Recognition of HicA by a series of nanobody variants

A glycine just past the end of a helix marks the site on HicA, a protein from the Terrabacteria group. Having no side chain, it lets a binder, here a nanobody, come close to the target's backbone. All structures and outcomes below are computed, and none is measured.

Target sequence: MQAIPLKAAKSGNFQMANGLNSKQRRTLKAIYANPVRSDIVWTDVESLFVALGATVSQGRGSRVRVLLNGVKAVFHEPHPEKEVCKDAVKSVREFLENAGVAPMSE

Starting nanobody: QVQLVESGGGLVQAGGSLRLSCAASGFTFGDGNLAWFRRAPGKEREFVAAINLGSGRTFYTDSVKGRFTISRDHAKNTVSLQMNSLRPEDTAVYYCATSDYGIGYTYWGQGTRVTVSA

Co-folded model of the target and the binder:
């Protein structure tokens, strides 16, 4: 008998929210915030991706390859900055939307 | 069929150490993750740490960084979580889980209880 954690009975995104810690929940909320934020830290984005079950692997140079729910994306890890630029935040948002990850409800 | 079995839980005093193990069977390690989640009494399950089974890259929630270490053993088909400097707030049932390229983690063990007394 497997211990299946709480399964979403509603929208398809409930289970994903239940696996996130507080910082990851704030990061997800921040990615979807308007106006687009410029203070989101890339390593927090990676942590969120992994908590959502994404495969994250290193590509050539600054490239980071991400796979979630059959959706692939390549991001450039910021250097020397820690923060993700606004255009990259938009790309992360589009990637999450395409993978079926909705913004957290309040 | 994928099976995950956790072991190593128990009662330990604050400041002590425990090593959790997750034995996997029926599963070929590709590029997927194996992660540890925990559920404290009255709280929702939360992510603790993960390791990518292909690359060995590790990820940790902030509250455990520097105290917990996740590692894999390819020969034994196991993943371990070494928990040092344990605190009462680490008290929880710890679950291992694998992702299979979908959203979230698909396969879960039954959990192993960790109790940290003051």
């Amino acid at each position: 008998m497997q211990a299946i954690p709480l399964k979403a009975a509603k929208s398809g995104n409930f289970q994903m929210a239940n696996g996130l810690n507080s910082k990851q929940r704030r990061t997800l909320k921040a990615i979807y915030a308007n106006p687009v934020r410029s203070d989101i830290v890339w390593t927090d984005v990676e942590s969120l991706f992994v908590a959502l079950g994404a495969t994250v692997s290193q590509g050539r140079g600054s490239r980071v390859r991400v796979l979630l729910n059959g959706v692939k994306a390549v991001f450039h890890e910021p250097h020397p900055e820690k923060e993700v630029c606004k255009d990259a935040v938009k790309s992360v948002r589009e990637f999450l939307e395409n993978a079926g990850v909705a913004p957290m409800s309040e | 069929q994928v099976q995950l079995v956790e072991s190593g839980g128990g009662l330990v005093q604050a400041g002590g150490s425990l090593r959790l193990s997750c034995a996997a069977s029926g599963f070929t390690f590709g590029d997927g993750n194996l992660a540890w989640f925990r559920r404290a009494p009255g709280k929702e399950r939360e992510f603790v740490a993960a390791i990518n089974l292909g690359s060995g890259r590790t990820f940790y929630t902030d509250s455990v960084k520097g105290r917990f270490t996740i590692s894999r053993d390819h020969a034994k088909n196991t993943v371990s979580l070494q928990m040092n400097s344990l605190r009462p707030e680490d008290t929880a049932v710890y679950y291992c889980a694998t992702s299979d390229y979908g959203i979230g983690y698909t396969y879960w063990g039954q959990g192993t209880r960790v109790t940290v007394s003051a």

Numbering is sequential along each chain, without an antibody scheme. In the starting model, the binder's CDR3 loop covers that glycine, G53, and reaches target L67 and N69. CDR1 hydrogen-bonds to target A54 and T55, CDR2 meets E46, V50 and V56, and the framework rests against the target loop holding G19 and N21. Each mutant is made from and compared with the reference, the best design so far.

In silico, N52D with G102P should sharply lower affinity. In the reference, N52 of CDR2 grazes target T55, and G102 of CDR3 lies lightly against target G53 and N69. The mutant cannot be placed reliably. Proline may distort the loop, or the new charge may be unwelcome.

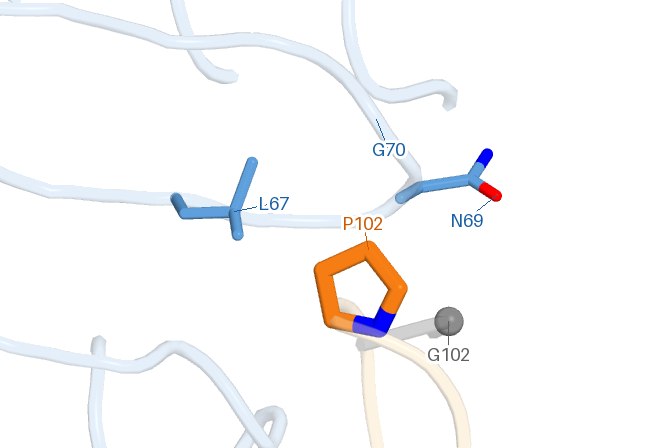
G102P is overlaid on the reference pose near target L67, N69 and G70, with the old residue gray, the new orange and the target blue. Dashes in these pictures mark polar contacts in a single prediction; the description keeps to bonds found in a majority of the models.

The computed affinity of the Y101F, G102V mutant falls far below that of the reference. Binder Y101 originally leans on target L67 and shares a backbone hydrogen bond with N69. No dependable pose emerges afterward; a branched valine next door might obstruct that pairing.

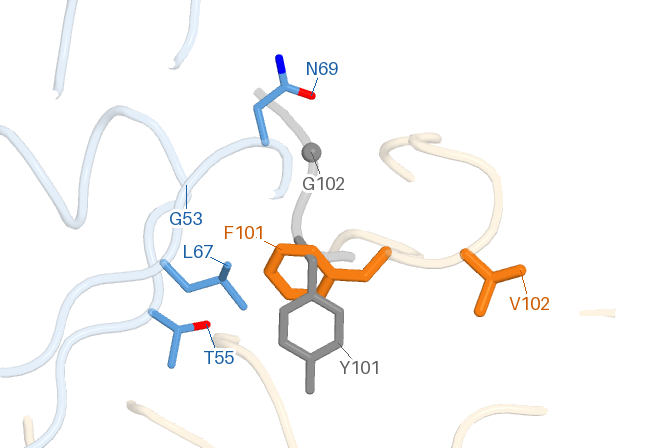
Y101F and G102V are overlaid on the reference pose beside target G53, T55, L67 and N69.

According to the model, N33T with G102S likely diminishes binding greatly. N33 of CDR1 hydrogen-bonds to the backbone of target A54, which the shorter threonine may not reach, and even serine may crowd position 102. The mutant's contacts remain unresolved.

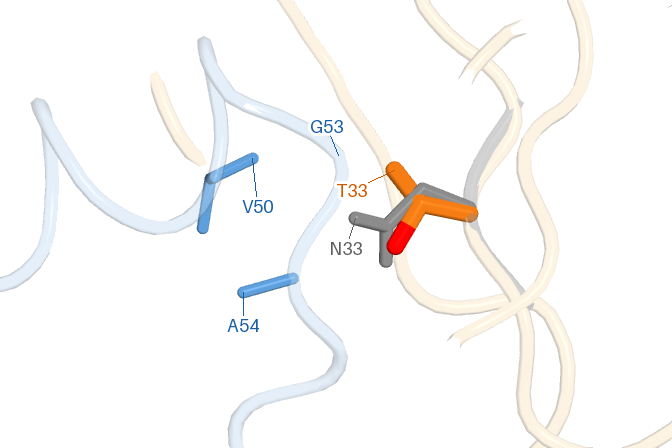
N33T is overlaid on the reference pose near target V50, G53 and A54.

If the binder undergoes R57N and Y105F, the complex is expected to form far less readily. R57 of CDR2 makes a salt bridge with target E46, while Y105 of CDR3 covers G53 and hydrogen-bonds to the V50 backbone. The substitutions remove both charge and hydroxyl, and no trustworthy pose results.

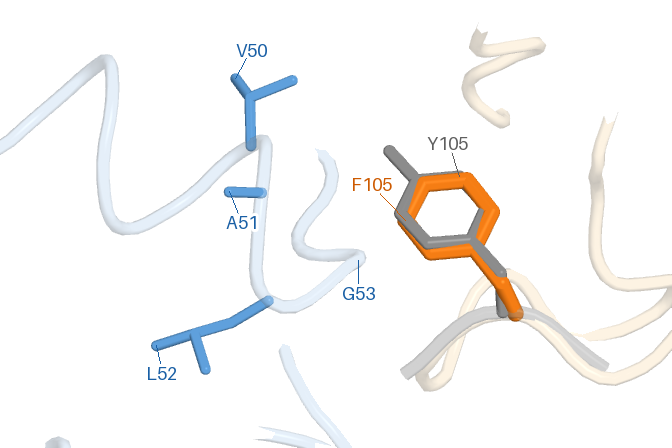
Y105F is overlaid on the reference pose against target V50, A51, L52 and G53.

Following S99G and Y101F, the predicted complex is less stable. The original CDR3 residues touch target G53 and L67, respectively. Glycine may loosen the loop, but the mutant's placement is too uncertain to tell.

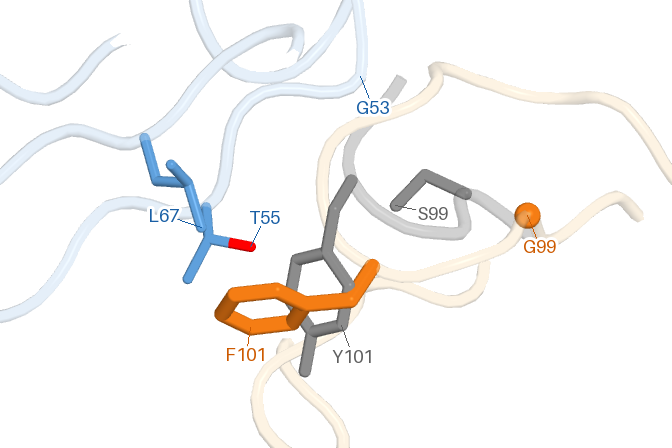
S99G and Y101F are overlaid on the reference pose near target G53, T55 and L67.

In silico, R57Y with Y101T should leave affinity about the same. Binder Y57 exchanges the salt bridge for packing against target S57 and Q58. T101 loses target L67 but keeps the backbone bond to N69, which needs no ring. Gains may offset losses, and the starting design remains the reference.

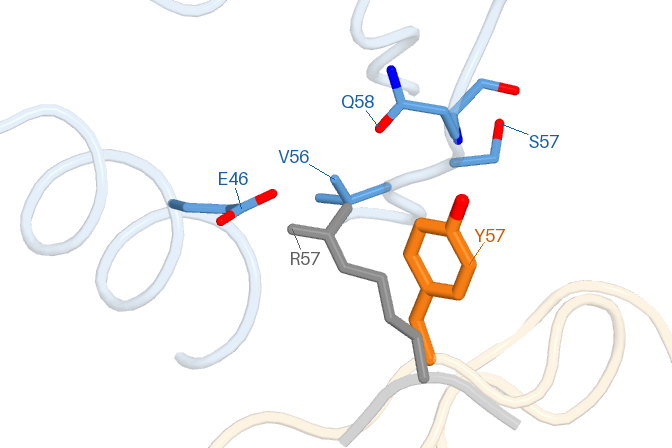
R57Y is shown with target E46, V56, S57 and Q58.

The computed affinity of the D31S, Y101T mutant is on par with the reference, which is kept. In a shifted pose, CDR1 position 31 loses its backbone bond to target T55, and binder I103 loses its packing. T101 still meets target L67, while G102 takes over the bond to N69, suggesting that CDR3 can pair in more than one register.

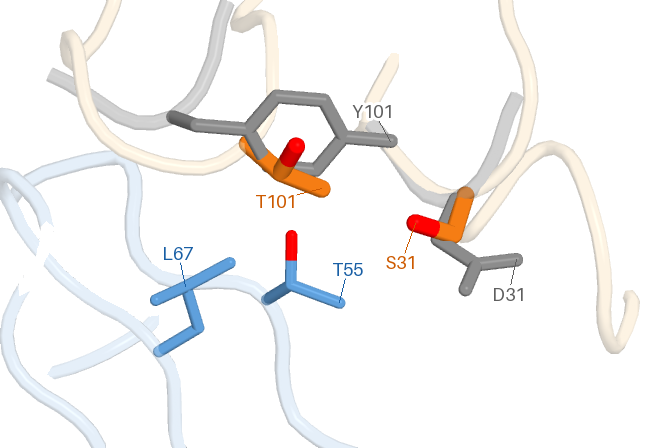
D31S and Y101T are shown with target T55 and L67.

According to the model, Y101F with I103S likely enhances binding greatly. F101 gives up the bond to target N69 and only brushes L67, while S103 sheds isoleucine's packing on target M16, N69 and G100. The pose shifts: binder G104 loses its bond to L52, but the G102 backbone now bonds to target T55 and N69, and Y105 gains packing on L52. The benefit plausibly comes from reseating the loop. Both substitutions enter the new reference.

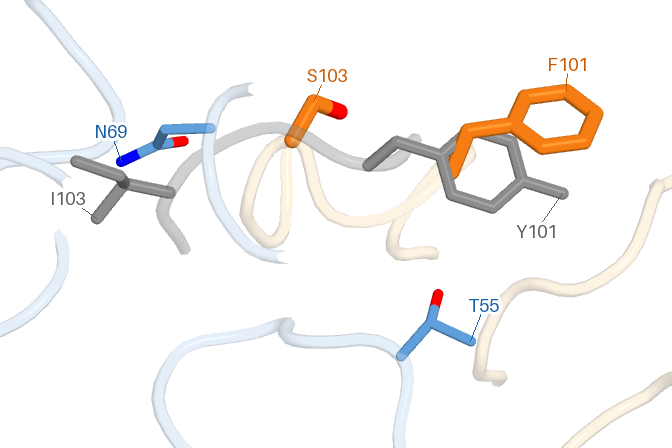
Y101F and I103S are shown near target T55 and N69, with the old binder overlaid on the new pose.

If the binder undergoes S103I and T106A, the complex is expected to form less readily. Binder S103 skims target G53 and N69, and isoleucine merely skims L6 and N69. Position 106, previously free of lasting contact, grazes target A3. These faint contacts do not explain the decline.

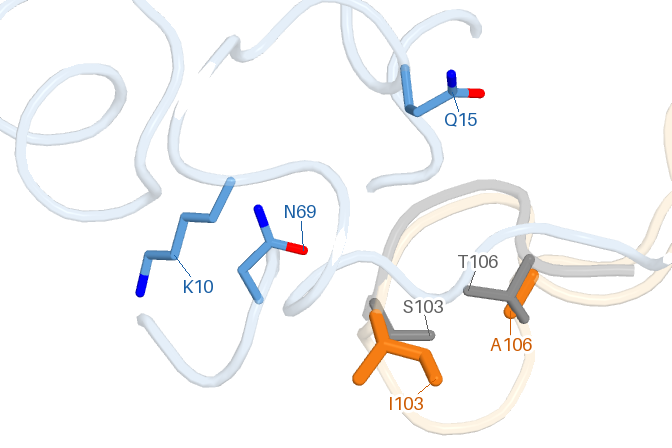
S103I and T106A are shown with target K10, Q15 and N69.

Following F101H and G102A, the predicted complex is much less stable. The pose shifts, letting H101 rest on target L67 and pair with the backbone of N69 and G70, but A102 loses glycine's bonds to T55 and N69. Every replacement of G102 has accompanied a large decline, suggesting that even a methyl is too much, although none is tested alone.

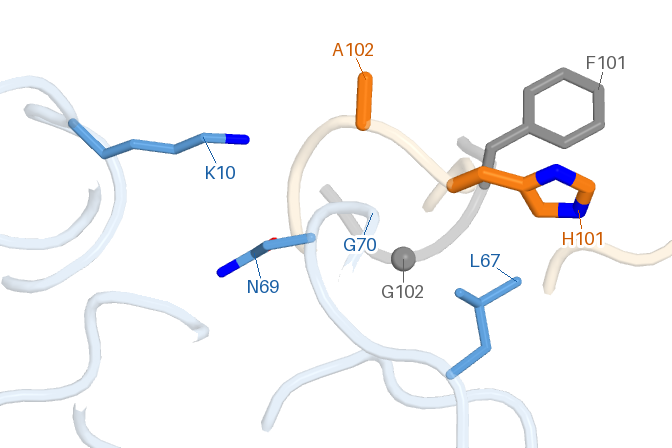
F101H and G102A are shown near target K10, L67, N69 and G70, with the old binder overlaid on the new pose.

In silico, S103G with Y105S should sharply lower affinity. Binder S103 makes only glancing contacts, whereas Y105 spans target A51, L52 and G53 and bonds to the V50 backbone. The mutant has no reliable pose; serine is probably too short for either role of tyrosine.

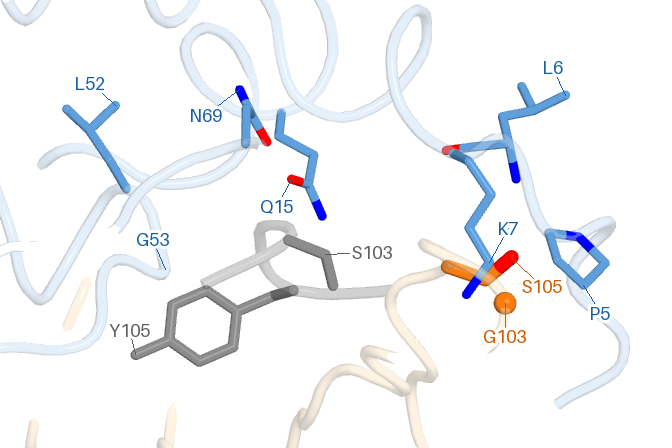
S103G and Y105S are overlaid on the reference pose near target residues including L6, L52, G53 and N69.

The computed affinity of the N52I, T106A mutant improves on the reference. Where asparagine only brushes target T55 and V56, isoleucine packs against V56, a natural hydrophobic pairing. Binder F59 gains contact with target E46, and D31 loses its bond to T55. A106 has no lasting contact, so I52 is the likelier contributor, though this is not isolated. Both are carried into the new reference.

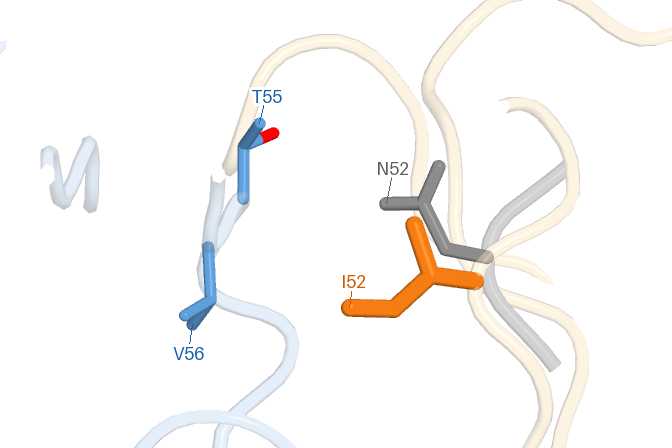
N52I is shown with target T55 and V56.

According to the model, D31S with I52G likely diminishes binding. Binder S31 regains the backbone bond to target T55, but G52 has no side chain to lay against V56. The lost packing may outweigh the added bond.

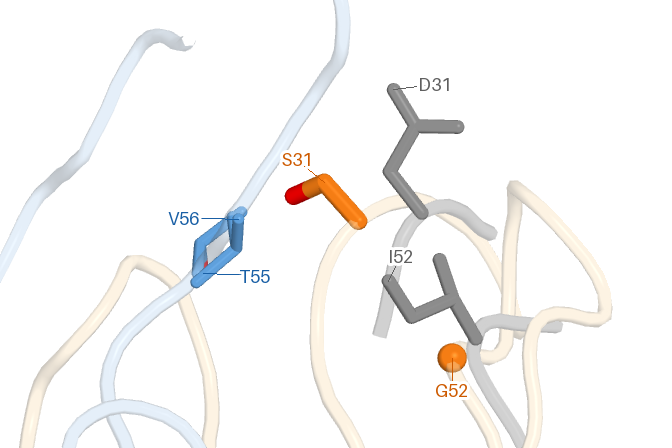
D31S and I52G are shown with target T55 and V56.

If the binder undergoes D31N and R57Q, the complex is expected to form about as readily, and the reference stands. N31 loses a faint contact with target T55, and Q57 only grazes target E46. The salt bridge appears dispensable, perhaps because water competes for both charges.

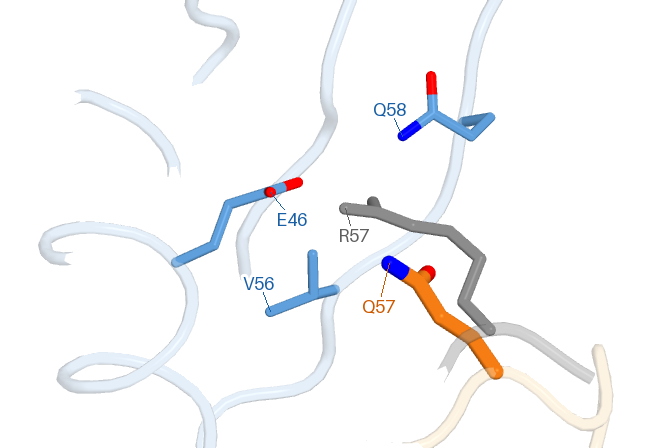
R57Q is shown with target E46, V56 and Q58.

Following R57H and F59L, the predicted complex is much less stable. H57 loses touch with the target, L59 meets target S47 and V50 instead of E46 and V50, and binder I52 moves from V56 to V50. Since other mutants tolerate losing the salt bridge, disturbed CDR2 packing is a plausible cause.

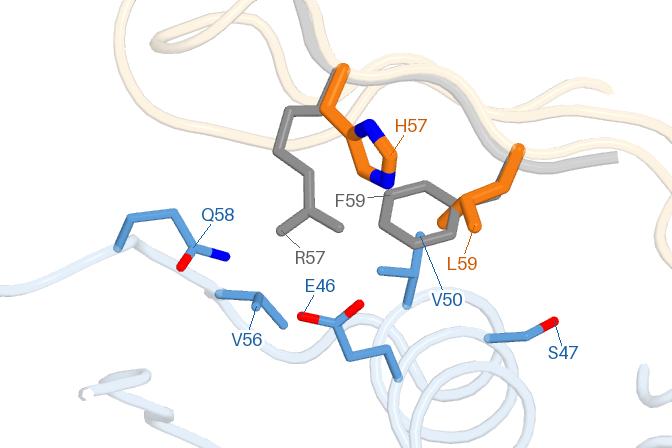
R57H and F59L are shown with target E46, S47, V50, V56 and Q58.

In silico, D100E with Y105S should greatly lower affinity. The binder adopts a different pose, in which E100, unlike the original aspartate, skims target T55 and L67. S105 only grazes target L6, and losing tyrosine's hold on V50 through G53 probably unseats CDR3.

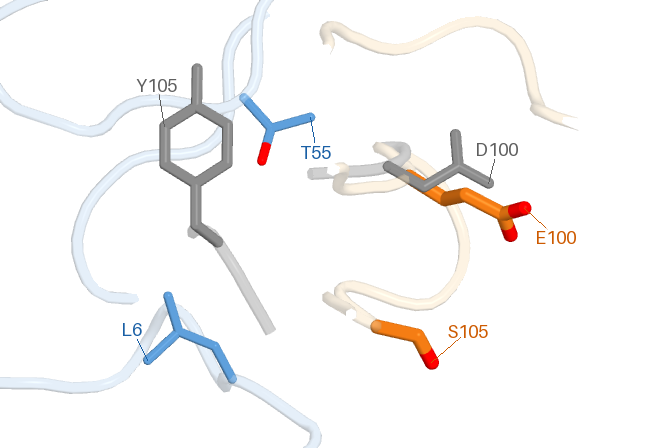
D100E and Y105S are shown near target L6 and T55, with the old binder overlaid on the new pose.

The computed affinity of the F59Y, Y105V mutant drops far below that of the reference. In a different pose, Y59 adds packing on target T43 and S47 and a hydrogen bond to E46, but V105 keeps none of tyrosine's contacts. Gains along the helix apparently cannot repay the loss at its end.

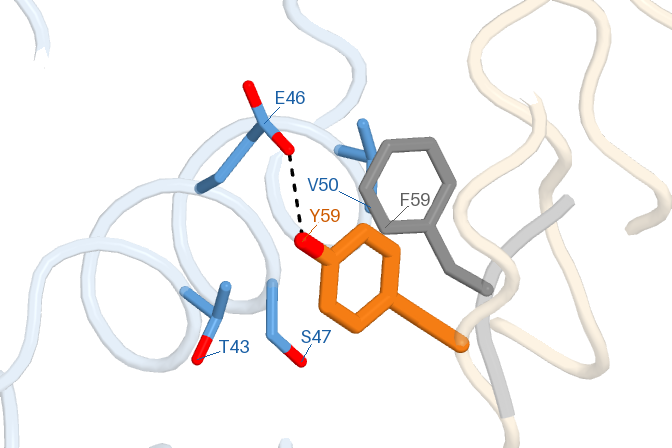
F59Y is shown with target T43, E46, S47 and V50.

The best design of the series carries N52I, Y101F, I103S and T106A. Its interface is modelled confidently, and it is predicted to bind far better than the start.

Final nanobody: QVQLVESGGGLVQAGGSLRLSCAASGFTFGDGNLAWFRRAPGKEREFVAAIILGSGRTFYTDSVKGRFTISRDHAKNTVSLQMNSLRPEDTAVYYCATSDFGSGYAYWGQGTRVTVSA

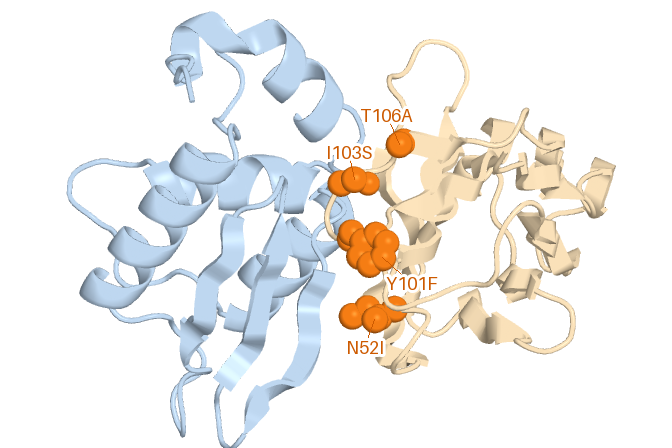
The final complex shows the target in pale blue and the binder in pale orange, with side chains that differ from the start as orange spheres.

Because the substitutions come in pairs, individual preferences are inferences. The predictions favor a CDR3 fitted closely to the target's backbone, with tyrosine at 105 covering A51 through G53 and bonding to V50, glycine at 102 reaching T55 and N69, and serine at 99 against G53. They favor F101 together with a small S103. In CDR2, they prefer hydrophobic I52 on target V56 and aromatic F59 on E46 and V50.

Binder N33 and framework residues F37, F47, T61 and D62 complete the modelled interface, while positions 31 and 57 tolerate some polar replacements. The predictions disfavor adding a side chain at 102, replacing Y105, or stripping away the CDR2 packing, even where new contacts appear elsewhere.